The surface this binder covers, on a single-stranded DNA-binding protein from Eubacteriales, has three parts: an acidic loop, a helix with exposed hydrophobic side chains, and neighbouring strands that mix charged and nonpolar residues. The binder is a nanobody, and all three of its binding loops (CDR1, CDR2 and CDR3) reach the target. Every structure and outcome here is computed, and none has been measured.

Target sequence: MINRLNFEGYIEKIIFRNSQVVKFTVVNQVKGKTKKITATLFNRDDLVMLFNSVDNLLGRLVVVMGEIYEQNYKDKKTNEWINTYCVQVDKIVER

Starting nanobody: QVQLVESGGGLVQPGGSLRLSCAASGFISSLSIYGWFRQDPGKEREFVAALNPKFGITAYADSVKGRFTISRDNAKNTLYLQMNNPKPEDTAVYYCARLDPLGSILTSSNYEYWGQGTQVTVSS

In silico complex, binder last:
């Protein structure tokens, strides 16, 4: 089974960080339209260098690589389930 | 073309020290990682240490923490592994390797470029 996403874009901002996880946004523009993904990177022993590098990559053009996963939550105002998708990142390549 | 050449291996006594060198050539991006691996006959290559030379970020296997130090000479594009307090279980062929995508540092198959290896033997 294959679950792989490659997304080329600029690392825009860090939206959440603690000692175990960093979440950040990556943006690009295709045919005049802005596309954005949320990337999640866990502080695993094998990814420790990647985890510690995200701040140094802010504003840089990269390809983020990882798996798509579903992240659902209930909207407080509407009481409806909102389906969202994130990328669990395991590689970043600088362009 | 990325080329990696190790040197500095040899016989060392327990409690002594030895410094391995890896001469690197080719393009270096801010995301490049240089790693040291080691291998006993008949076993898979084992991660030892890694360095991102531009950001100065390092990582070490638990078995070598506090004893081995990875570093780089900026002027010579040379990577070092300083091996202090070596033990007999550190005996292995040591390889320098380079990973261009910033990703898992422990998986040897992620590293595209490898040196020829240099033998380190720690006498008992």
């Amino acid at each position: 089974m294959i679950n792989r996403l490659n997304f080329e874009g600029y690392i825009e901002k860090i939206i959440f960080r603690n000692s175990q996880v960093v979440k950040f946004t990556v943006v690009n523009q295709v045919k005049g339209k802005t596309k954005k993904i949320t990337a999640t990177l866990f502080n695993r022993d094998d990814l420790v260098m990647l985890f510690n590098s995200v701040d140094n990559l802010l504003g840089r053009l990269v390809v983020v690589m990882g798996e798509i996963y579903e992240q659902n939550y209930k909207d407080k105002k509407t009481n409806e389930w909102i389906n969202t998708y994130c990328v669990q990142v395991d590689k970043i390549v600088e362009r | 073309q990325v080329q990696l050449v190790e040197s500095g291996g040899g016989l060392v006594q327990p409690g002594g020290s030895l410094r391995l060198s890896c001469a690197a050539s080719g393009f270096i991006s801010s995301l490049s990682i240089y790693g040291w691996f080691r291998q006993d006959p008949g076993k898979e290559r084992e991660f030892v240490a890694a360095l991102n030379p531009k950001f100065g970020i390092t990582a070490y296997a638990d078995s070598v923490k506090g004893r081995f130090t990875i570093s780089r000479d900026n002027a010579k594009n040379t990577l070092y592994l300083q091996m202090n307090n070596p033990k007999p279980e550190d005996t292995a062929v040591y390889y320098c390797a380079r990973l261009d995508p910033l990703g898992s540092i422990l998986t040897s198959s992620n590293y595209e470029y490898w040196g020829q290896g240099t033998q380190v033997t720690v006498s008992s």

Residues are numbered sequentially along each chain, with no antibody numbering scheme. Replacements are always in the binder, and each trial is made from, and compared with, the best design so far.

The first trial, Ser29Asn in CDR1, is expected to enhance affinity. Neither serine nor asparagine holds a steady contact with the target, so the contacts leave the gain unexplained. Asn29 is carried forward.

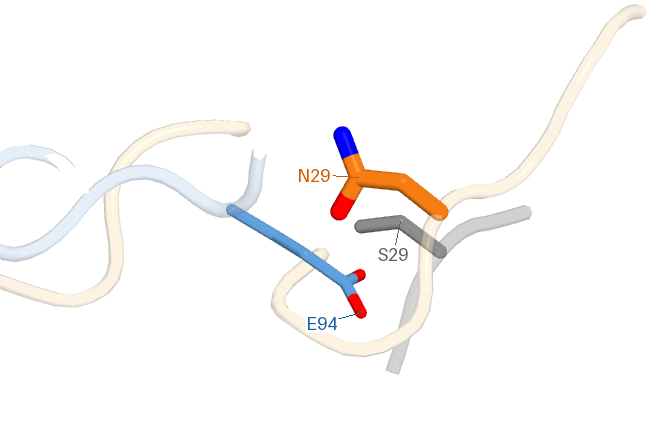
Ser29Asn near the target's Glu94, with the old side chain in gray, the new one in orange and target residues in blue. The close-ups each come from a single predicted structure, whose polar contacts are dashed; only those that persist from model to model count as bonds in the text.

Phe55Ile and Ile57Gly, both in CDR2, together leave predicted affinity about the same. Phenylalanine lay against the target's Ser53, Asn56 and Leu57, whereas isoleucine rests on its Asn52. Glycine gives up nearly all of the old isoleucine's hold on the helix. Elsewhere, the binder's Ile105 gains packing on the target's Asp46, and its Lys54 moves away from the like-charged target Arg60, which may offset the losses. The pair is not kept.

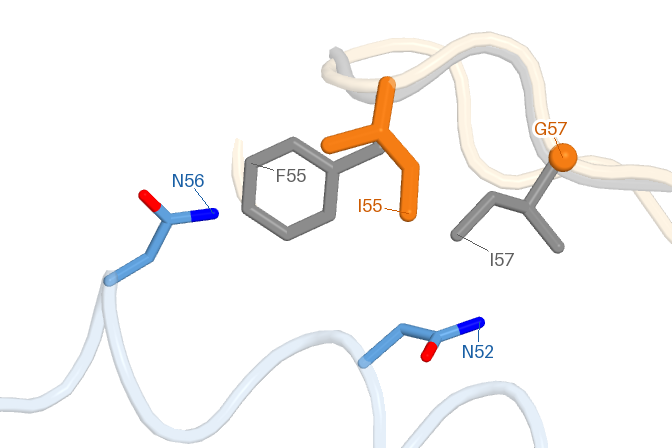
Phe55Ile and Ile57Gly with target Asn52 and Asn56, the old binder laid onto the new pose.

Ala50Phe with Ala59His, also in CDR2, is predicted to be severely damaging. The first alanine grazed the target's Met49 and the second packed against it, but the variant cannot be placed with confidence. There may be too little room for rings here, though either replacement could be responsible.

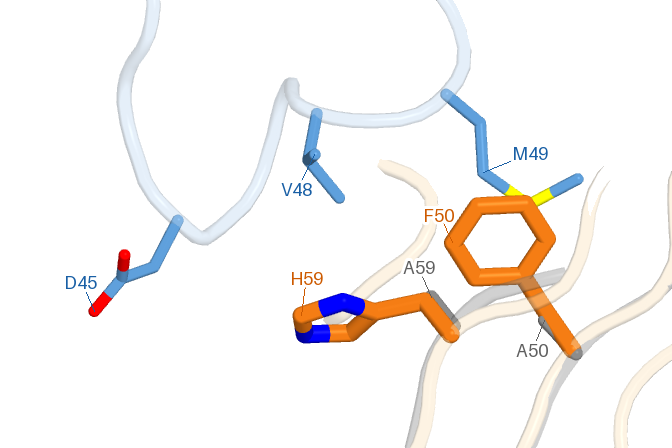
Ala50Phe and Ala59His with target Asp45, Val48 and Met49, the variant laid onto the earlier design's pose.

Leu51Trp in CDR2 is inferior by the score. Leucine had only marginal contact with the target's Met49, and with tryptophan no reliable binding arrangement emerges. The bulky ring may disturb the shape of the loop.

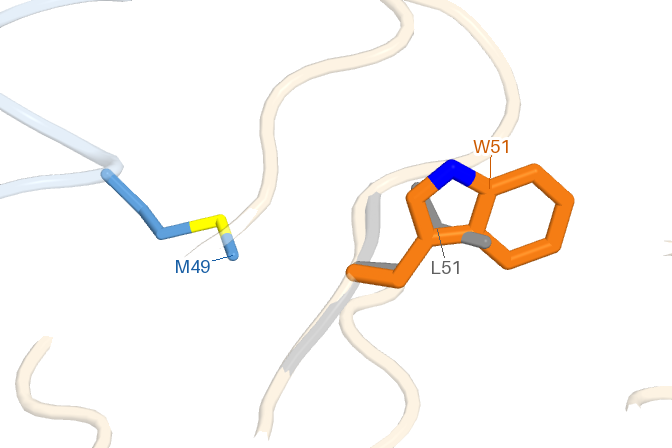
Leu51Trp with the target's Met49.

Combining Ile57Val in CDR2 with Ile105Thr in CDR3 is expected to reduce affinity. Both isoleucines packed on the target's Met49, and Ile105 also made a backbone hydrogen bond to its Asp46. The variant's placement is uncertain, but both new side chains are smaller and threonine is polar, so poorer cover for the methionine is a plausible cause.

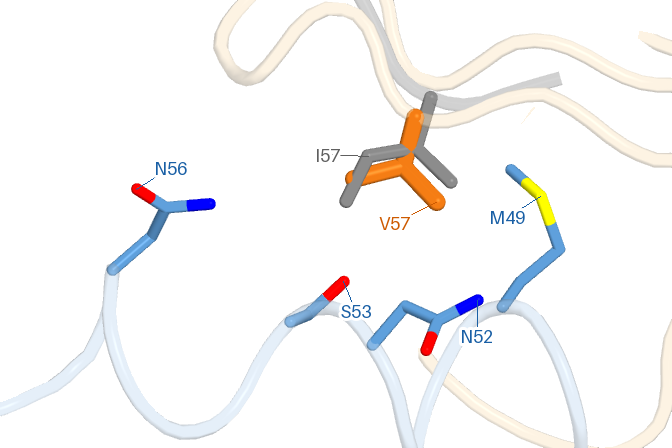
Ile57Val with target Met49, Asn52, Ser53 and Asn56.

Asn52Arg in CDR2 and Ser104Phe in CDR3 make a design that is far inferior by the score. The asparagine only brushed the target's Met49, while the serine nestled against its Asp46 and hydrogen-bonded to it. Phenylalanine lacks the hydroxyl for such a bond, and both newcomers are much larger. With no trustworthy model of the complex, their effects cannot be separated.

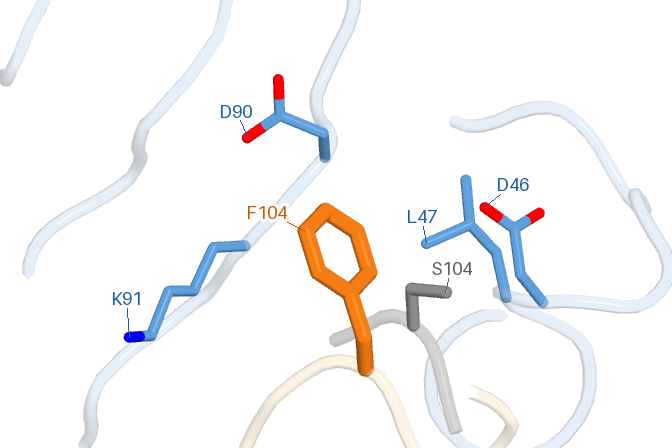
Ser104Phe with target Asp46, Leu47, Asp90 and Lys91.

Ile57Leu in CDR2 together with Leu106Val in CDR3 is expected to enhance affinity greatly. Leucine keeps the packing on the target's Met49 and Asn52 but leaves Ser53, and valine stays on its Asp46 but leaves Asp45. The binder's Ile105 now packs on Asp46, its Asn110 hydrogen-bonds to target Lys91, and its Lys54 draws away from target Arg60, although CDR1 loses contacts with target Glu94. The gain may come from a better overall seating, and neither replacement can take sole credit. Both are carried forward.

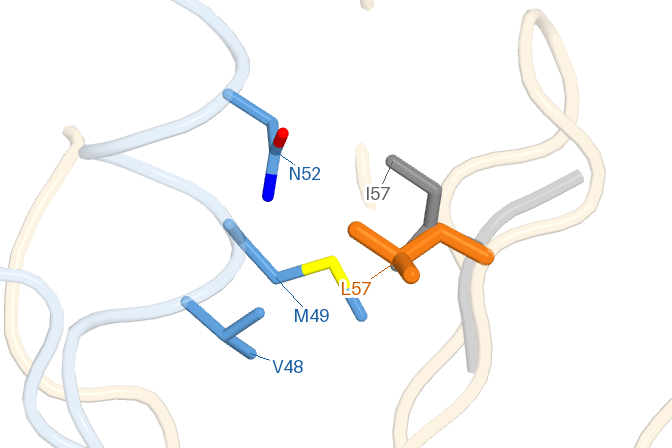
Ile57Leu with target Val48, Met49 and Asn52, the old binder laid onto the new pose.

Asn29Ile in CDR1 with Pro101Ala in CDR3 is predicted to be advantageous. Isoleucine packs on the target's Glu94, where asparagine had no lasting contact. Alanine keeps proline's contact with target Lys91 but drops Val93. The binder's Ser30 gains hydrogen bonds to Glu94, one involving backbone, and its Leu31 gains packing on target Leu57, while the Asn110 bond is lost. Firmer anchoring of CDR1 may explain the result, and this pair joins the best design so far.

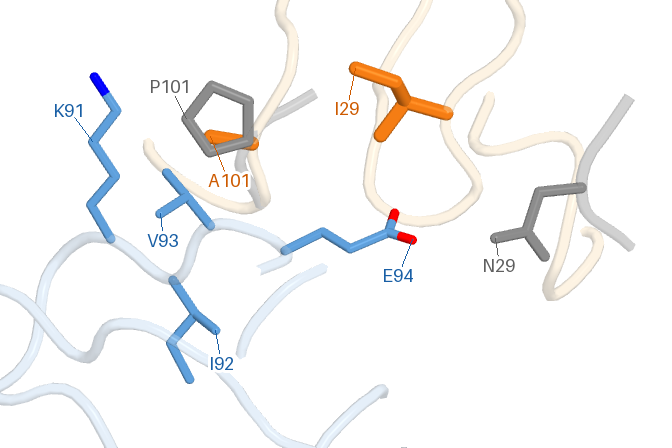
Pro101Ala and Asn29Ile with target Lys91, Ile92, Val93 and Glu94.

Val106Arg in CDR3 is predicted to be tolerated, without benefit. Arginine keeps the packing on the target's Asp46 and adds a salt bridge to its Asp45. Surface salt bridges often barely repay the cost of shedding water and ordering a long side chain, which may be the case here. Valine stays.

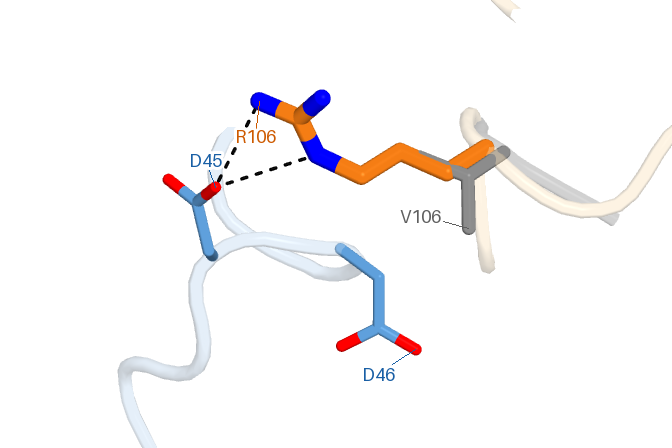
Val106Arg with target Asp45 and Asp46.

With Phe55Leu in CDR2, expected affinity hardly moves. Leucine sits on the target's Asn52 and Ser53, where the ring covered its Ser53, Asn56 and Leu57. The binder's Asn52 picks up target Met49, while CDR1 loses hydrogen bonds to target Glu94. An aromatic ring seems optional here, but Phe55 is retained.

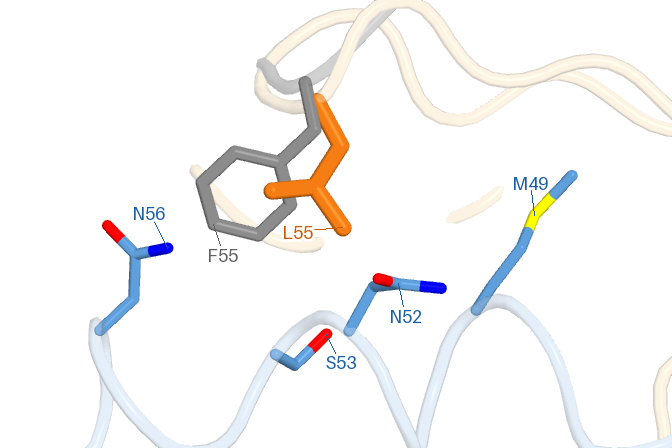
Phe55Leu with target Met49, Asn52, Ser53 and Asn56, the old binder laid onto the new pose.

Leu99Phe in CDR3 is about level by the score. The ring packs on the target's Lys91, which leucine scarcely reached, and the binder's Ala101 gains target Val93. Backbone hydrogen bonds between CDR1 and target Glu94 disappear, perhaps cancelling the gain, and the replacement is not adopted.

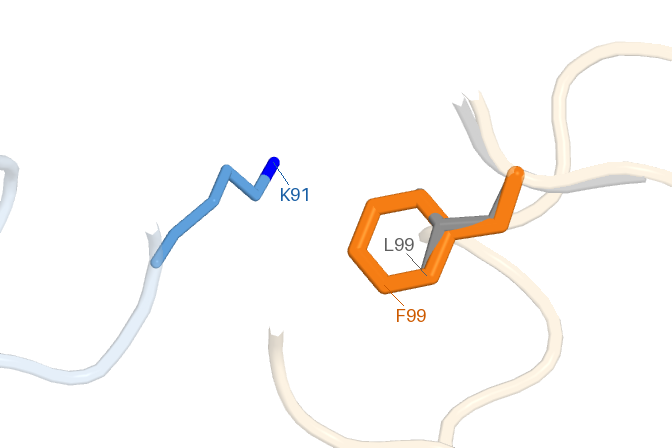
Leu99Phe with the target's Lys91.

Ile29Asn in CDR1 and Leu99Met in CDR3 are predicted to be tolerated together. Asparagine only skims the target's Glu94, where isoleucine packed, and methionine loses leucine's faint contact with target Lys91. CDR1's backbone bonds to Glu94 also go, suggesting that they are dispensable. The best design so far stands.

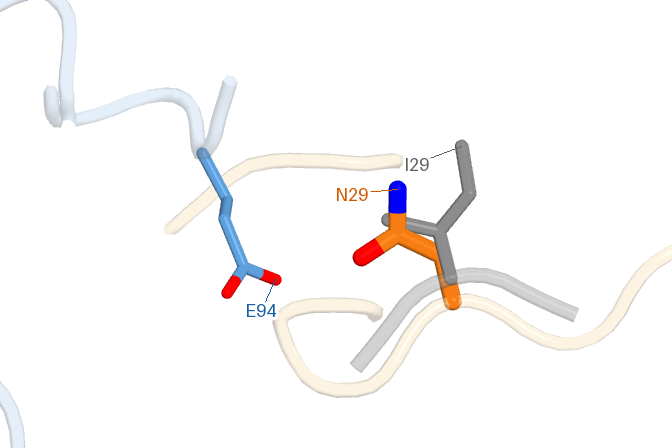
Ile29Asn with the target's Glu94.

Ile33Phe in CDR1 is expected to reduce affinity sharply. Both side chains pack on the target's Met49, but with phenylalanine the binder's Leu31 shifts from target Leu57 to Ile92 and Val93, and the backbone bonds to Glu94 are lost. Since those bonds can go at little predicted cost, a poor fit of the larger ring against Met49 is the likelier cause.

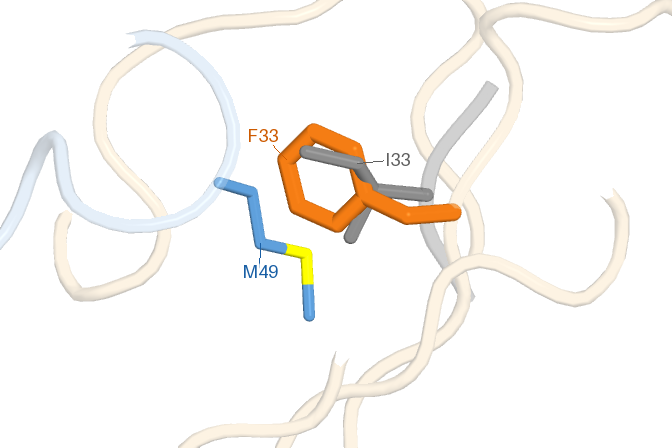
Ile33Phe with the target's Met49.

Leu57Thr in CDR2 is predicted to be damaging. Leucine packed on the target's Met49 and Asn52, while the shorter, polar threonine hardly reaches Met49. Lost hydrophobic contact is a reasonable explanation, though it seems to depend on context, since glycine here was tolerated alongside Phe55Ile in an earlier design.

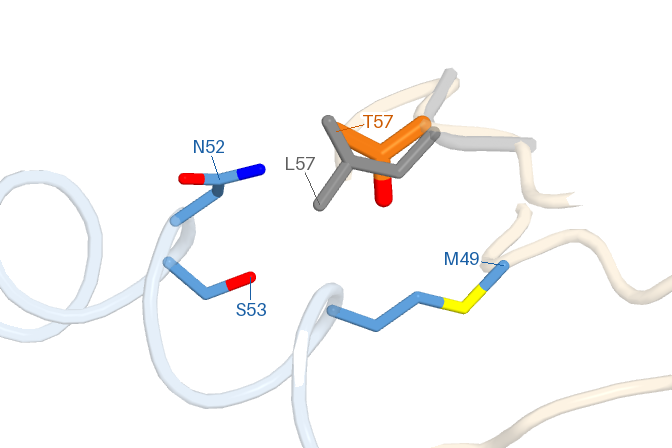
Leu57Thr with target Met49, Asn52 and Ser53.

Pairing Ile29Asn in CDR1 with Gly103Leu in CDR3 is inferior by the score. Asparagine again loosens contact with the target's Glu94. Glycine lay lightly against target Asp46, Leu47, Leu50, Asp90 and Lys91, while leucine packs on Lys91 alone. The binder's Ala101 loses Lys91, and its Ile105 loses packing on Asp46. Because Ile29Asn was tolerated in another pairing, suspicion falls on leucine crowding CDR3 out of position.

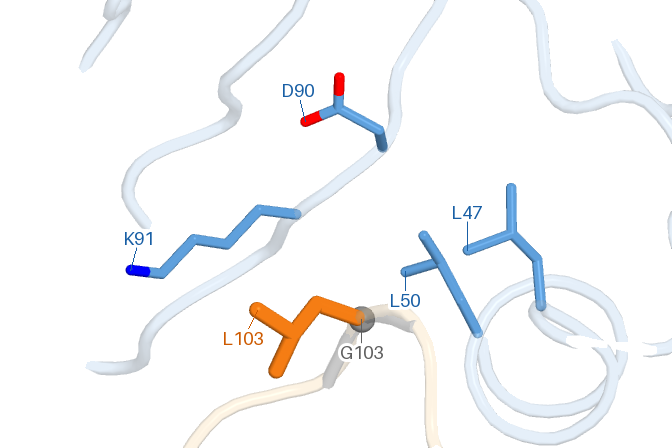
Gly103Leu with target Leu47, Leu50, Asp90 and Lys91.

A large drop in affinity is expected from Ala101Pro with Ile105Leu, both in CDR3. Alanine packed on the target's Lys91, and isoleucine combined packing on its Asp46 and Met49 with a backbone bond to Asp46. The variant has no dependable docked structure. Earlier designs accommodated Pro101, so the different branching of leucine at 105 is the stronger suspect, though it is not tested alone.

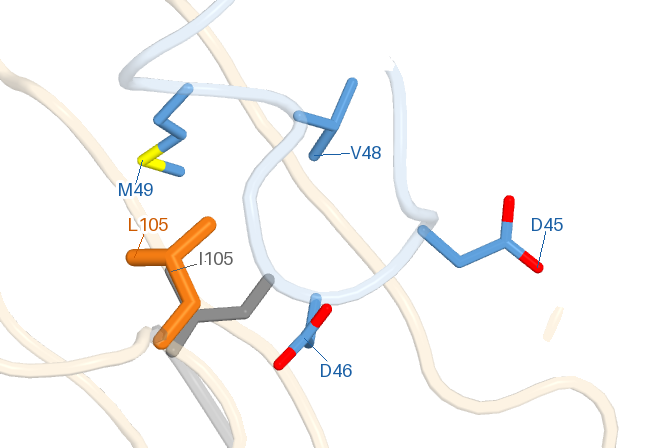
Ile105Leu with target Asp45, Asp46, Val48 and Met49, the variant laid onto the earlier design's pose.

Leu57Met in CDR2 with Leu102Asp in CDR3 is predicted to be highly damaging. The binder's Leu57 rested on the target's Met49 and Asn52, and its Leu102 packed on target Leu50 while making a backbone hydrogen bond to Ile92. No convincing complex is modelled for the variant. Burying a carboxylate among nonpolar residues would be costly, although the methionine may also contribute.

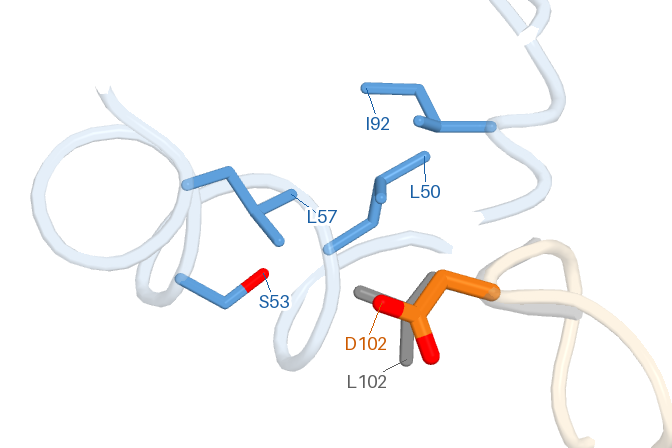
Leu102Asp with target Leu50, Ser53, Leu57 and Ile92.

Phe55Gly in CDR2 is expected to reduce affinity. The ring's contacts with the target's Ser53, Asn56 and Leu57 vanish, and CDR1 loses some of its hold on target Glu94 and Leu57. New contacts, from binder Leu57 to target Val48 and binder Asn110 to target Lys91, apparently do not compensate. Since leucine and isoleucine were tolerated, this position seems to need some hydrophobic bulk.

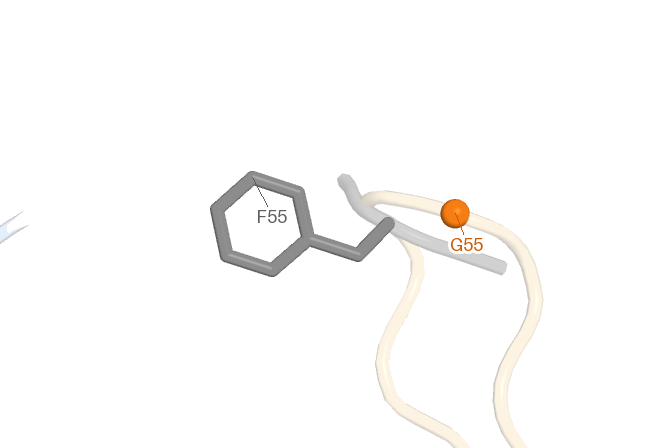
Phe55Gly, with the old binder laid onto the new pose and no target residue close enough to be drawn.

Ile29Lys in CDR1 with Thr58Phe in CDR2 makes little difference to predicted affinity. Despite its opposite charge, lysine merely grazes the target's Glu94, and phenylalanine stays as marginal to target Met49 as threonine was. Neither is kept.

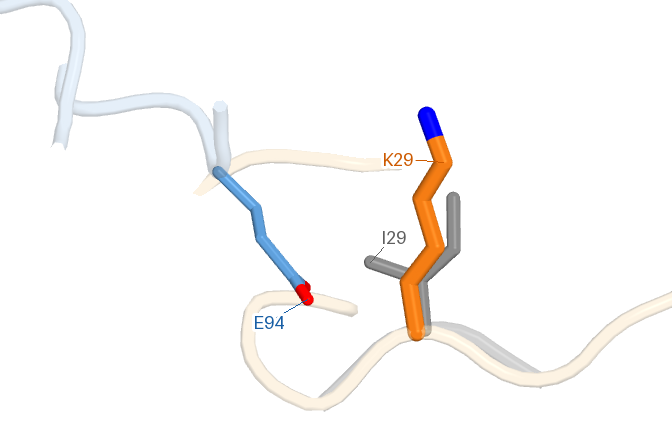
Ile29Lys with the target's Glu94.

The best design overall carries Ser29Ile, Ile57Leu, Pro101Ala and Leu106Val. It is far superior to the starting nanobody by the score, and its interface is modelled with confidence.

Final nanobody: QVQLVESGGGLVQPGGSLRLSCAASGFIISLSIYGWFRQDPGKEREFVAALNPKFGLTAYADSVKGRFTISRDNAKNTLYLQMNNPKPEDTAVYYCARLDALGSIVTSSNYEYWGQGTQVTVSS

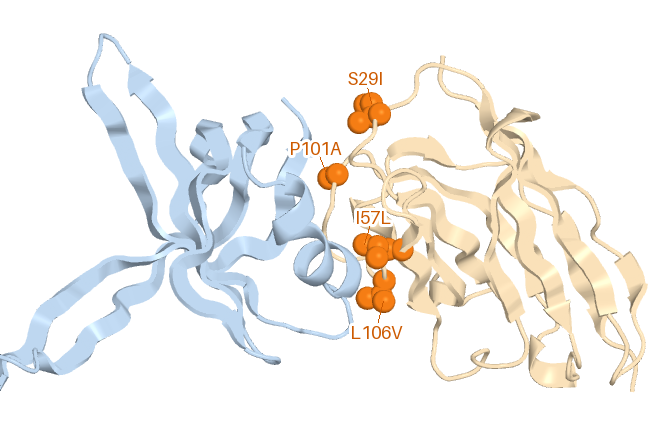
The whole final complex, with the target in pale blue, the binder in pale orange and side chains that differ from the start as orange spheres.

For this target, the predictions favor close-fitting aliphatic side chains around its Met49, supplied by the binder's Ile33, Leu57 and Ile105. Phenylalanine or leucine at binder position 55 covers more of the helix. In CDR3, they favor keeping Leu102 on target Leu50, a compact Gly103, and Ser104 to hydrogen-bond with target Asp46, along with the backbone bonds from Leu102 to target Ile92 and from Ile105 to Asp46. Several of these preferences are inferred from paired replacements. The binder's Ser30 and Leu31 hold the edge near target Glu94, and positions 29, 99 and 106 accept more variety.

The predictions argue against bulky rings at binder positions 33 and 51, threonine at 57 and glycine at 55. More tentatively, they disfavor enlarging 50, 52, 59, 103 or 104, and putting a charge at 102. Positive charges added near the target's acidic residues bring no predicted gain, so shape and nonpolar fit appear to matter most.